# Side-chain substitutions in a minibinder against ureidoglycolate hydrolase

The target is a bacterial ureidoglycolate hydrolase, or possibly one domain of it.

Target sequence: MPSSNNPLTLKPAPLAADAFAPFGQVITARADGERFGPQDAQLDLGQGTPRFYIMRLSARALEIPRITRHRRVTQCLASVGGKDWWLVVAPPGDTPTVDDIRAFTVPGDVAVKLHVGTWHAGPYFAGDSASFFNLELADTNQVDHDNLDLMDEFGCGLRLAPASEG

Starting binder sequence: MSYEYTPEEREELRRVFLEILKKYGLPDLVDDALDFFLRYGSAVNMSPSRLKKAFERYAPYWAEEAKRNGAAFFLAARLASESR

In silico complex, binder last:
């Protein structure tokens, strides 16, 4: 019987730049003529060949057994087609505490950039499938994919509990 | 509910942040770092003692980003919030 006995429940908060700041940057629409500056996502793509593709995902359980980090890239994600979605994050570091894990609702008209080393789980979403623009490196999935098993580290998994309305 | 930090709490956090940032060679970034973390803490309703512990625990990793990006790392969220 697979179960996360007594999982910690996370209710996603609306994505906000200040609340997301330790984990990454929120990428919002900007006027075409604006110059590059600190409010833009500060990307680190230099440790490999950048890969930008659309990642198609089937529906996933909202029981979260693990979180993942990338140590060589600032991964960016955005939904295709304006679909809102959910992301779980923890600060960079070898052993985040469960109290520092946060969940966010990401609007379909923005993207996120994850800082190098940010722990994350997702994308999660409503419906049977969803697609996501994904910027990372060509070898991220092969050589840059640390996993942290939540039962091993915290004695419990996580359950994501989005609002049923919306 | 957003946590509002008193002047006394801000000064104590500044002193703690400065001592930590000195260890990483970044004392000149203390006021930018303080603004960044007070905004985060307020947005997530985090007490001063929780914010201090978070900074202490994760400083090596945030310091590495700050060495790469300087003050820009700490200013990004404020500029995004204020660009309205």
């Amino acid at each position: 019987m697979p179960s996360s006995n007594n999982p910690l429940t996370l209710k996603p908060a609306p994505l906000a730049a200040d609340a997301f700041a330790p984990f990454g940057q929120v990428i919002t629409a900007r006027a075409d003529g604006e110059r590059f500056g600190p409010q833009d996502a500060q990307l680190d793509l230099g440790q490999g060949t950048p890969r930008f593709y659309i990642m198609r995902l089937s529906a996933r359980a909202l029981e979260i057994p693990r979180i993942t980090r990338h140590r060589r890239v600032t991964q960016c994600l955005a939904s295709v087609g304006g679909k809102d979605w959910w992301l779980v994050v923890a600060p960079p570091g070898d052993t985040p505490t469960v109290d520092d894990i946060r969940a966010f609702t990401v609007p379909g008209d923005v993207a996120v950039k994850l800082h190098v080393g940010t722990w994350h789980a997702g994308p999660y979403f409503a419906g049977d499938s969803a697609s996501f623009f994904n910027l990372e490196l060509a070898d991220t999935n092969q050589v840059d994919h640390d996993n942290l098993d939540l039962m091993d580290e915290f004695g419990c998994g996580l359950r994501l509990a989005p609002a049923s309305e919306g | 509910m957003s946590y509002e930090y008193t002047p006394e709490e801000r000064e104590e956090l500044r002193r703690v942040f400065l001592e930590i940032l000195k260890k990483y060679g970044l004392p000149d970034l203390v006021d930018d770092a303080l603004d960044f973390f007070l905004r985060y803490g307020s947005a997530v309703n985090m007490s001063p003692s929780r914010l201090k512990k978070a900074f202490e625990r994760y400083a090596p990793y945030w310091a590495e980003e700050a060495k790469r990006n300087g003050a820009a790392f700490f200013l990004a969220a404020r500029l995004a919030s204020e660009s309205r």

All structures and binding outcomes described here come from computational prediction, and none has been measured.

## The target's Pro22 patch and the binder's periphery

The first step combines Ala54Met, in helix 3 of the binder, with Leu75Gln, in helix 4. The variant's affinity is estimated to be higher than that of the starting design. Ala54 makes no stable contact, whereas the longer, flexible methionine reaches the target's Pro22 and Pro91, whose rings offer a nonpolar surface. Position 75 has no persistent contact as either leucine or glutamine, and the binder's Ser81 loses a hydrogen bond to target Asp18. The new packing is a plausible source of the gain, although the two substitutions are not tested separately. Both are carried forward, and this design becomes the parent sequence, against which steps are compared until it is replaced.

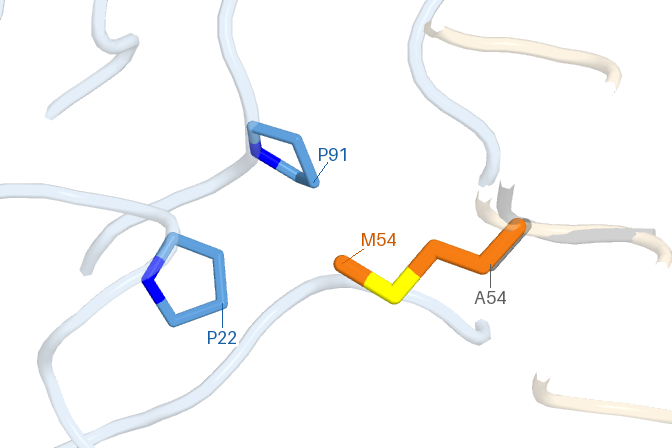
Ala54Met beside target Pro22 and Pro91, with the old side chain in gray, the new one in orange and the target's residues in blue. In every panel, a dashed line is a polar contact in that particular model; the text goes by what most predictions agree on, which may be fewer bonds.

The second step pairs Pro27Glu, in a binder loop, with Gln75Glu. The prediction registers essentially no change in affinity. Neither residue at position 27 engages the target, and Glu75 only grazes target Pro38, so the added charges find no partner. Small gains around the binder's Trp62 accompany a lost contact between its Tyr61 and target His115. Neither substitution is retained.

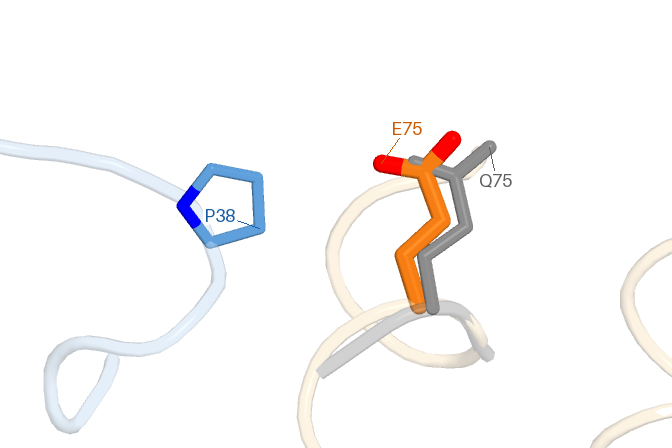
Gln75Glu shown with target Pro38.

The next step introduces Pro7Asp in helix 1. The modelled complex is likely no different in strength from that of the parent sequence. Both side chains lie away from the target, and although the binder's Tyr61 again leaves target His115, the new charge has no direct role at the interface. Pro7 stays.

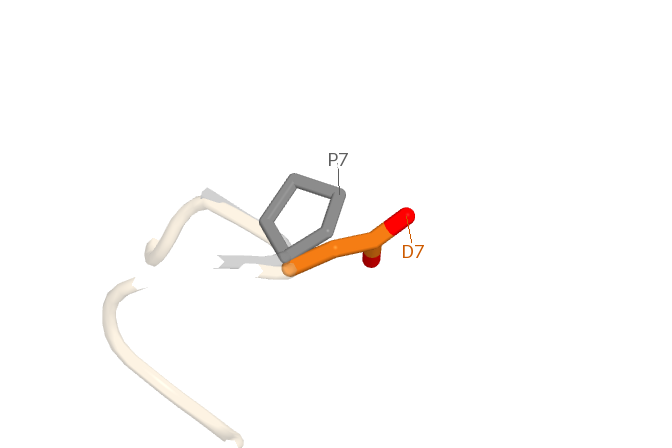
Pro7Asp, with no target residue near enough to be drawn.

With Phe36Met, in helix 2, affinity is estimated to exceed that of the parent sequence. Phe36 rests against target Ala21 and Pro22, while methionine retains only Ala21. The surrounding binder residues adjust: Phe37 takes up Pro22, Trp62 hydrogen-bonds to the Pro22 backbone, and Tyr61 meets target Gly93. In exchange, Ala43, Met54 and Tyr61 lose their contacts with target Asp18, Pro91 and His115, respectively. A slimmer side chain may let the helices settle more favorably around Pro22, but the contacts alone do not establish this. Met36 joins the parent sequence.

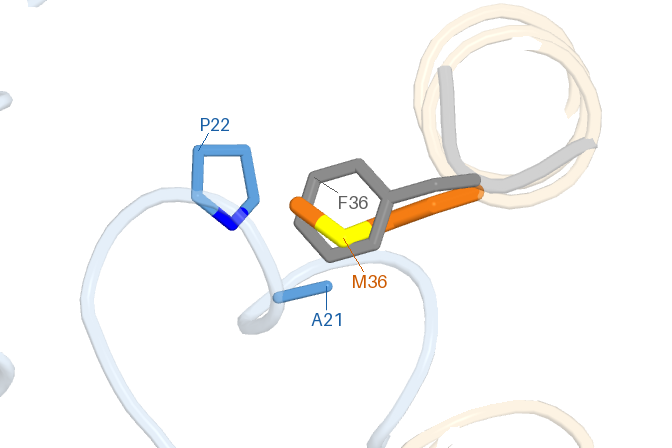
Phe36Met alongside target Ala21 and Pro22.

## Helix 4 and the tryptophan of helix 3

Phe73Asp, in helix 4, is flagged by the prediction as lowering affinity. Phe73 lies against target His115. Aspartate keeps that contact and adds a hydrogen bond to His115 and a salt bridge to target Lys113. However, the binder's Glu65 loses its own salt bridge to Lys113 and its packing on His115, and Trp62 loses its hydrogen bond to the target's Pro22 backbone. The new salt bridge thus replaces an existing one, and minor packing gains elsewhere do not appear to compensate. The cost may lie in exchanging an aromatic surface for a carboxylate that must shed water to enter the interface. Phe73 is kept.

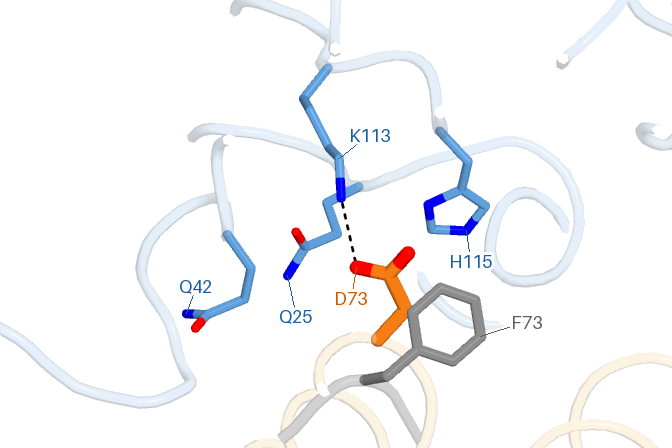
Phe73Asp among target Gln25, Gln42, Lys113 and His115.

Further along helix 4, Leu79Ile gives a complex predicted to be about as tight as that of the parent sequence. Leucine contacts target Pro38, and isoleucine touches both Pro38 and Gln39. The two isomers present similar nonpolar bulk, which seems sufficient at this site regardless of branching. The parent sequence keeps leucine.

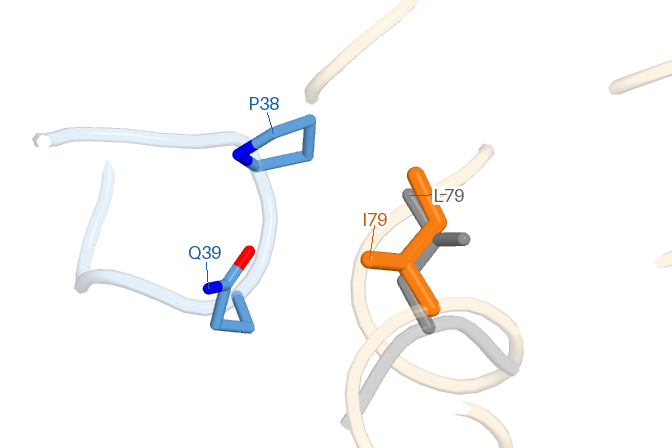
Leu79Ile next to target Pro38 and Gln39.

For Trp62Val, in helix 3, the estimated affinity falls below that of the parent sequence. Tryptophan spans target Pro22 and Pro92 and hydrogen-bonds to the Pro22 backbone, combining a broad ring with a hydrogen-bond donor. Valine has neither feature and makes no lasting contact. Other binder residues shift as well: Phe37 leaves Pro22, and Arg57 gives up the backbone of target Thr95 while replacing Arg50 as the salt-bridge partner of target Asp100. The loss most plausibly reflects the uncovered proline surface, and the substitution is discarded.

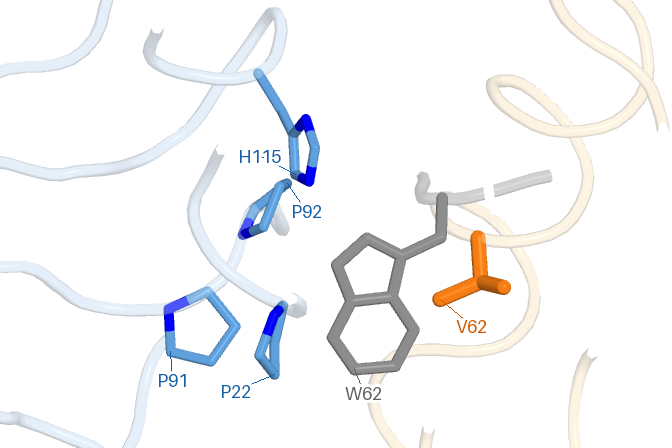
Trp62Val with target Pro22, Pro91, Pro92 and His115.

The following step, Ala77Gly in helix 4, also registers as a drop in predicted affinity. The alanine methyl group sits against target Ala17, whereas glycine only brushes Ala17 and Asp18. Elsewhere, the binder's Tyr40 loses a hydrogen bond to target Arg102, while its Glu65 and Gln75 gain some packing. Glycine removes a close nonpolar contact and generally destabilizes helices, and either effect could account for the result. Ala77 remains.

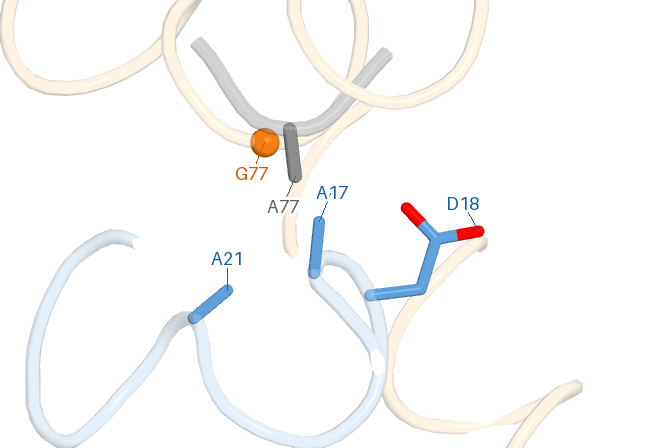
Ala77Gly opposite target Ala17, Asp18 and Ala21.

## Charged and aromatic side chains of helices 2 and 3

The complex bearing Arg68Lys, in helix 3, is expected to be comparable in strength to that of the parent sequence. Both residues form a salt bridge with target Asp44, and the other contacts are unchanged. A positive charge on a long side chain appears to serve here whether it comes from a guanidinium or an amino group. Lysine is not adopted.

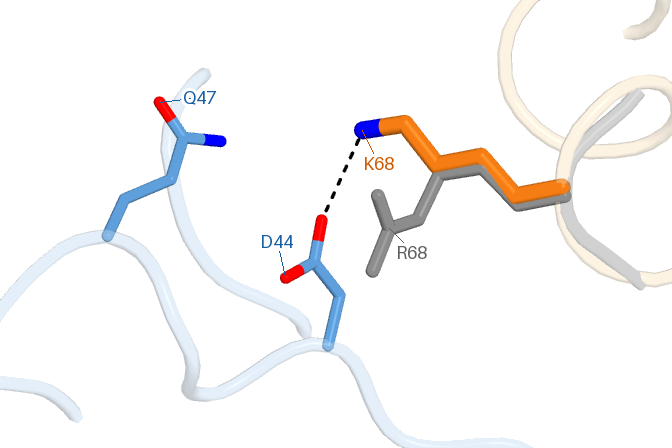
Arg68Lys near target Asp44 and Gln47.

The affinity of the Tyr61Ser variant, also altered in helix 3, is estimated to be close to that of the parent sequence. Tyrosine lies on Pro92 and Gly93 in a target loop. Serine gives up Gly93 but still touches Pro92 and hydrogen-bonds to its backbone, which may offset the missing ring. The binder's Tyr40 also loses its hydrogen bond to target Arg102 without evident net cost. Tyr61 is left in place.

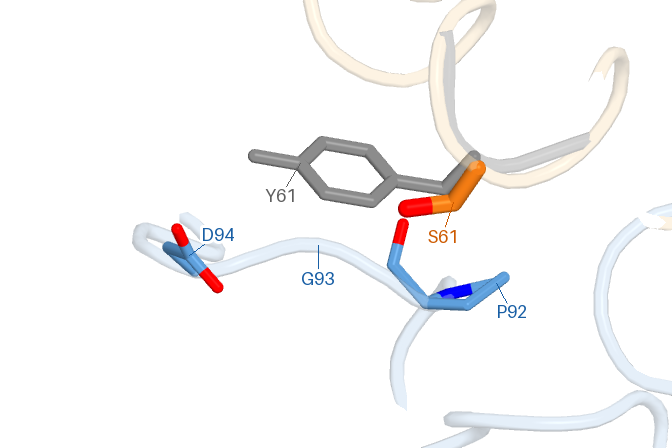
Tyr61Ser against target Pro92, Gly93 and Asp94.

For Tyr40Val, in helix 2, the prediction signals weaker binding. Tyrosine covers target Ala19 and Pro22 and extends its hydroxyl group to target Arg102. Valine reaches only Pro22, and the binder's Phe37 loses contact with that proline, although Ala77 gains one with target Asp18. Because the Arg102 hydrogen bond also disappears in the neutral Tyr61Ser step, reduced packing is the likelier explanation. The parent sequence retains Tyr40.

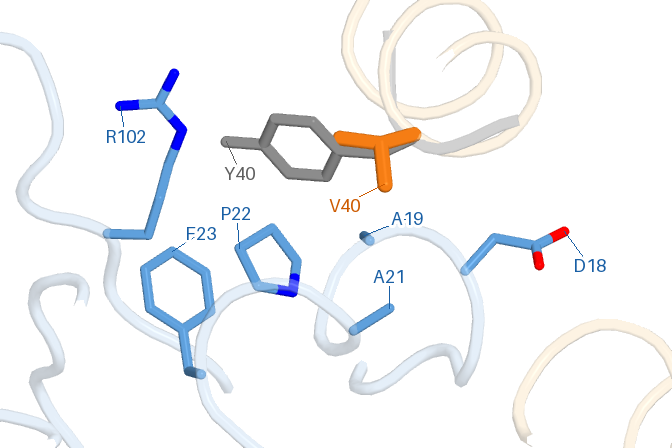
Tyr40Val with target Asp18, Ala19, Ala21, Pro22, Phe23 and Arg102.

The next step combines Arg50Glu and Arg68Lys, both in helix 3. The resulting complex is modelled as neither tighter nor looser than that of the parent sequence. Lys68 again pairs with target Asp44. Arg50 forms a salt bridge with target Asp100 but also lies near the like charge of target Arg102, and glutamate engages neither. The binder's Tyr40 gains packing on target Phe23. Since Arg68Lys is neutral alone, the charge reversal seems to cost little, perhaps because attraction and repulsion are removed together. Neither substitution is carried forward.

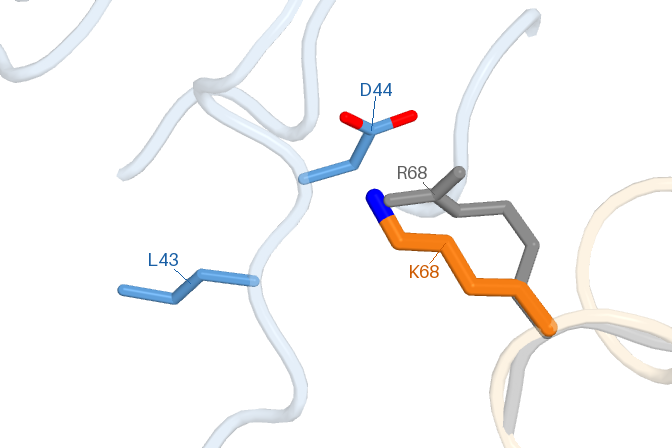
Arg68Lys beside target Leu43 and Asp44.

Phe37Leu, in helix 2, leaves the estimated affinity near that of the parent sequence. Leucine does not maintain the phenylalanine's contact with target Pro22, while the binder's Tyr40 and Glu65 pick up target Phe23 and Val116, respectively. The Phe37 contact appears dispensable, possibly because Tyr40, Met54 and Trp62 still surround the proline. The parent sequence is unchanged.

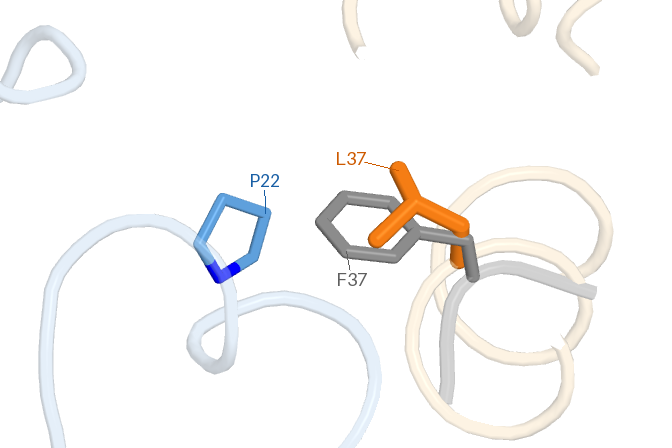
Phe37Leu shown with target Pro22.

## The junction of helices 3 and 4

Asn69Thr, in helix 3, is introduced together with Gln75Ile, in helix 4. The prediction flags a large fall in affinity. Asn69 contacts target Gln42, whereas threonine meets Asp44 instead, and isoleucine loses the faint contact of Gln75 with target Pro38. The binder's Ala72, Ala76 and Ala77 also separate from target Pro38, Gln25 and Ala17, respectively, with only a Glu65 contact to target Val116 gained. This pattern suggests that helix 4 is displaced. Both new residues branch at the beta carbon, which can strain a helix, but the loss cannot be assigned to either one. Both are discarded.

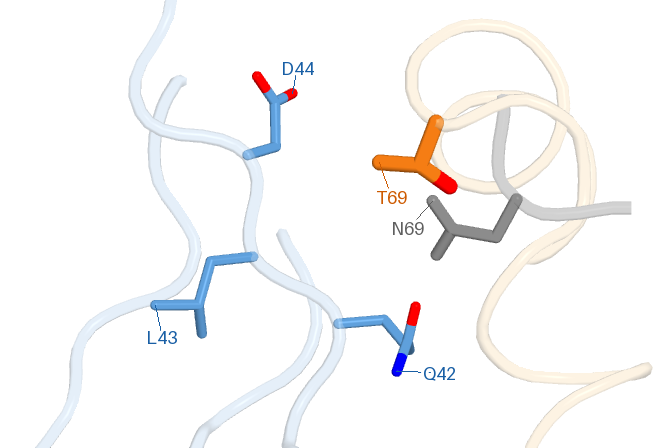
Asn69Thr facing target Gln42, Leu43 and Asp44.

With Asn69Gln and Ala72Thr, the latter in helix 4, the predicted complex is likely as tight as that of the parent sequence. Glutamine preserves the amide group and the contact with target Gln42, and threonine touches target Pro38 and Gln42 just as alanine does. The binder's Glu65 trades its interactions with target Lys113, His115 and the Val116 backbone for packing on Val116, and Trp62 gains target Pro91. Modest enlargement thus seems tolerated when the local contacts survive. Neither substitution is retained.

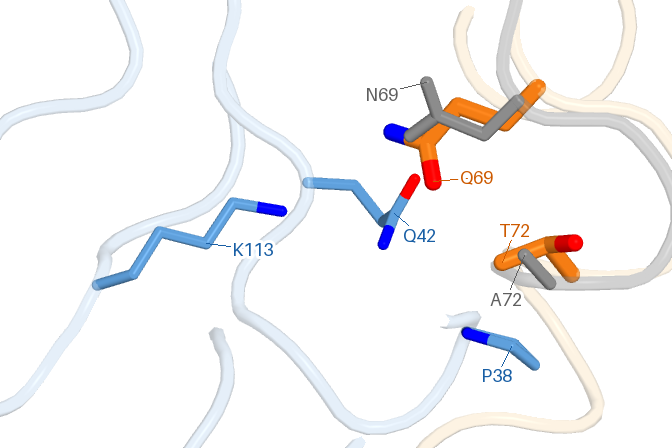
Asn69Gln and Ala72Thr with target Pro38, Gln42 and Lys113.

## What the target asks of a binder

The best design overall carries Phe36Met, Ala54Met and Leu75Gln. It is predicted to bind far better than the starting design, and its interface is modelled with confidence.

Final binder sequence: MSYEYTPEEREELRRVFLEILKKYGLPDLVDDALDMFLRYGSAVNMSPSRLKKMFERYAPYWAEEAKRNGAAFFQAARLASESR

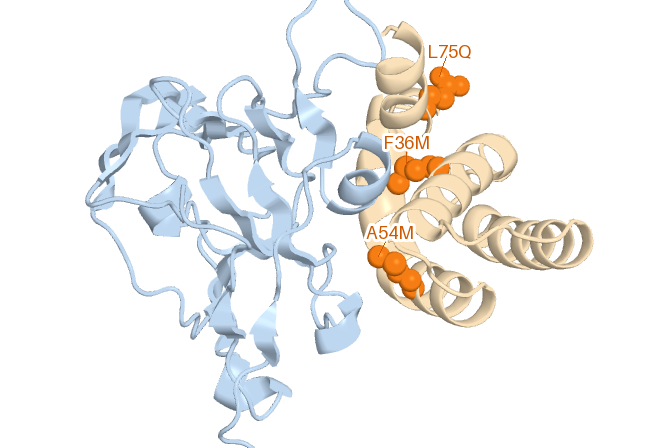
The final complex, with the target in pale blue, the binder in pale orange and the side chains that differ from the start as orange spheres.

The predictions favor a binder that covers the target's nonpolar patch at Ala19, Ala21 and Pro22, together with the neighboring Pro91 and Pro92. Large aromatic residues suit binder positions 40 and 62, methionine is preferred to phenylalanine at 36, and methionine probably helps at 54. Helix 4 is best served by Phe73 against target His115, Ala77 against target Ala17, and leucine or isoleucine at 79 against target Pro38. An amide side chain at binder position 69 maintains contact with target Gln42, and either arginine or lysine at 68 complements target Asp44.

The binder's Arg39 pairs with target Asp18, and its Arg57 and Tyr58 hydrogen-bond along the target stretch from Thr95 to Asp100, but these positions are never varied, so their importance is untested. Binder positions 7, 27, 37, 50 and 61 accept the substitutions tried with little predicted effect. The predictions disfavor shrinking Tyr40 or Trp62 to valine, placing glycine at 77, combining Thr69 with Ile75, and exchanging the ring at 73 for aspartate, even though that exchange creates new polar contacts.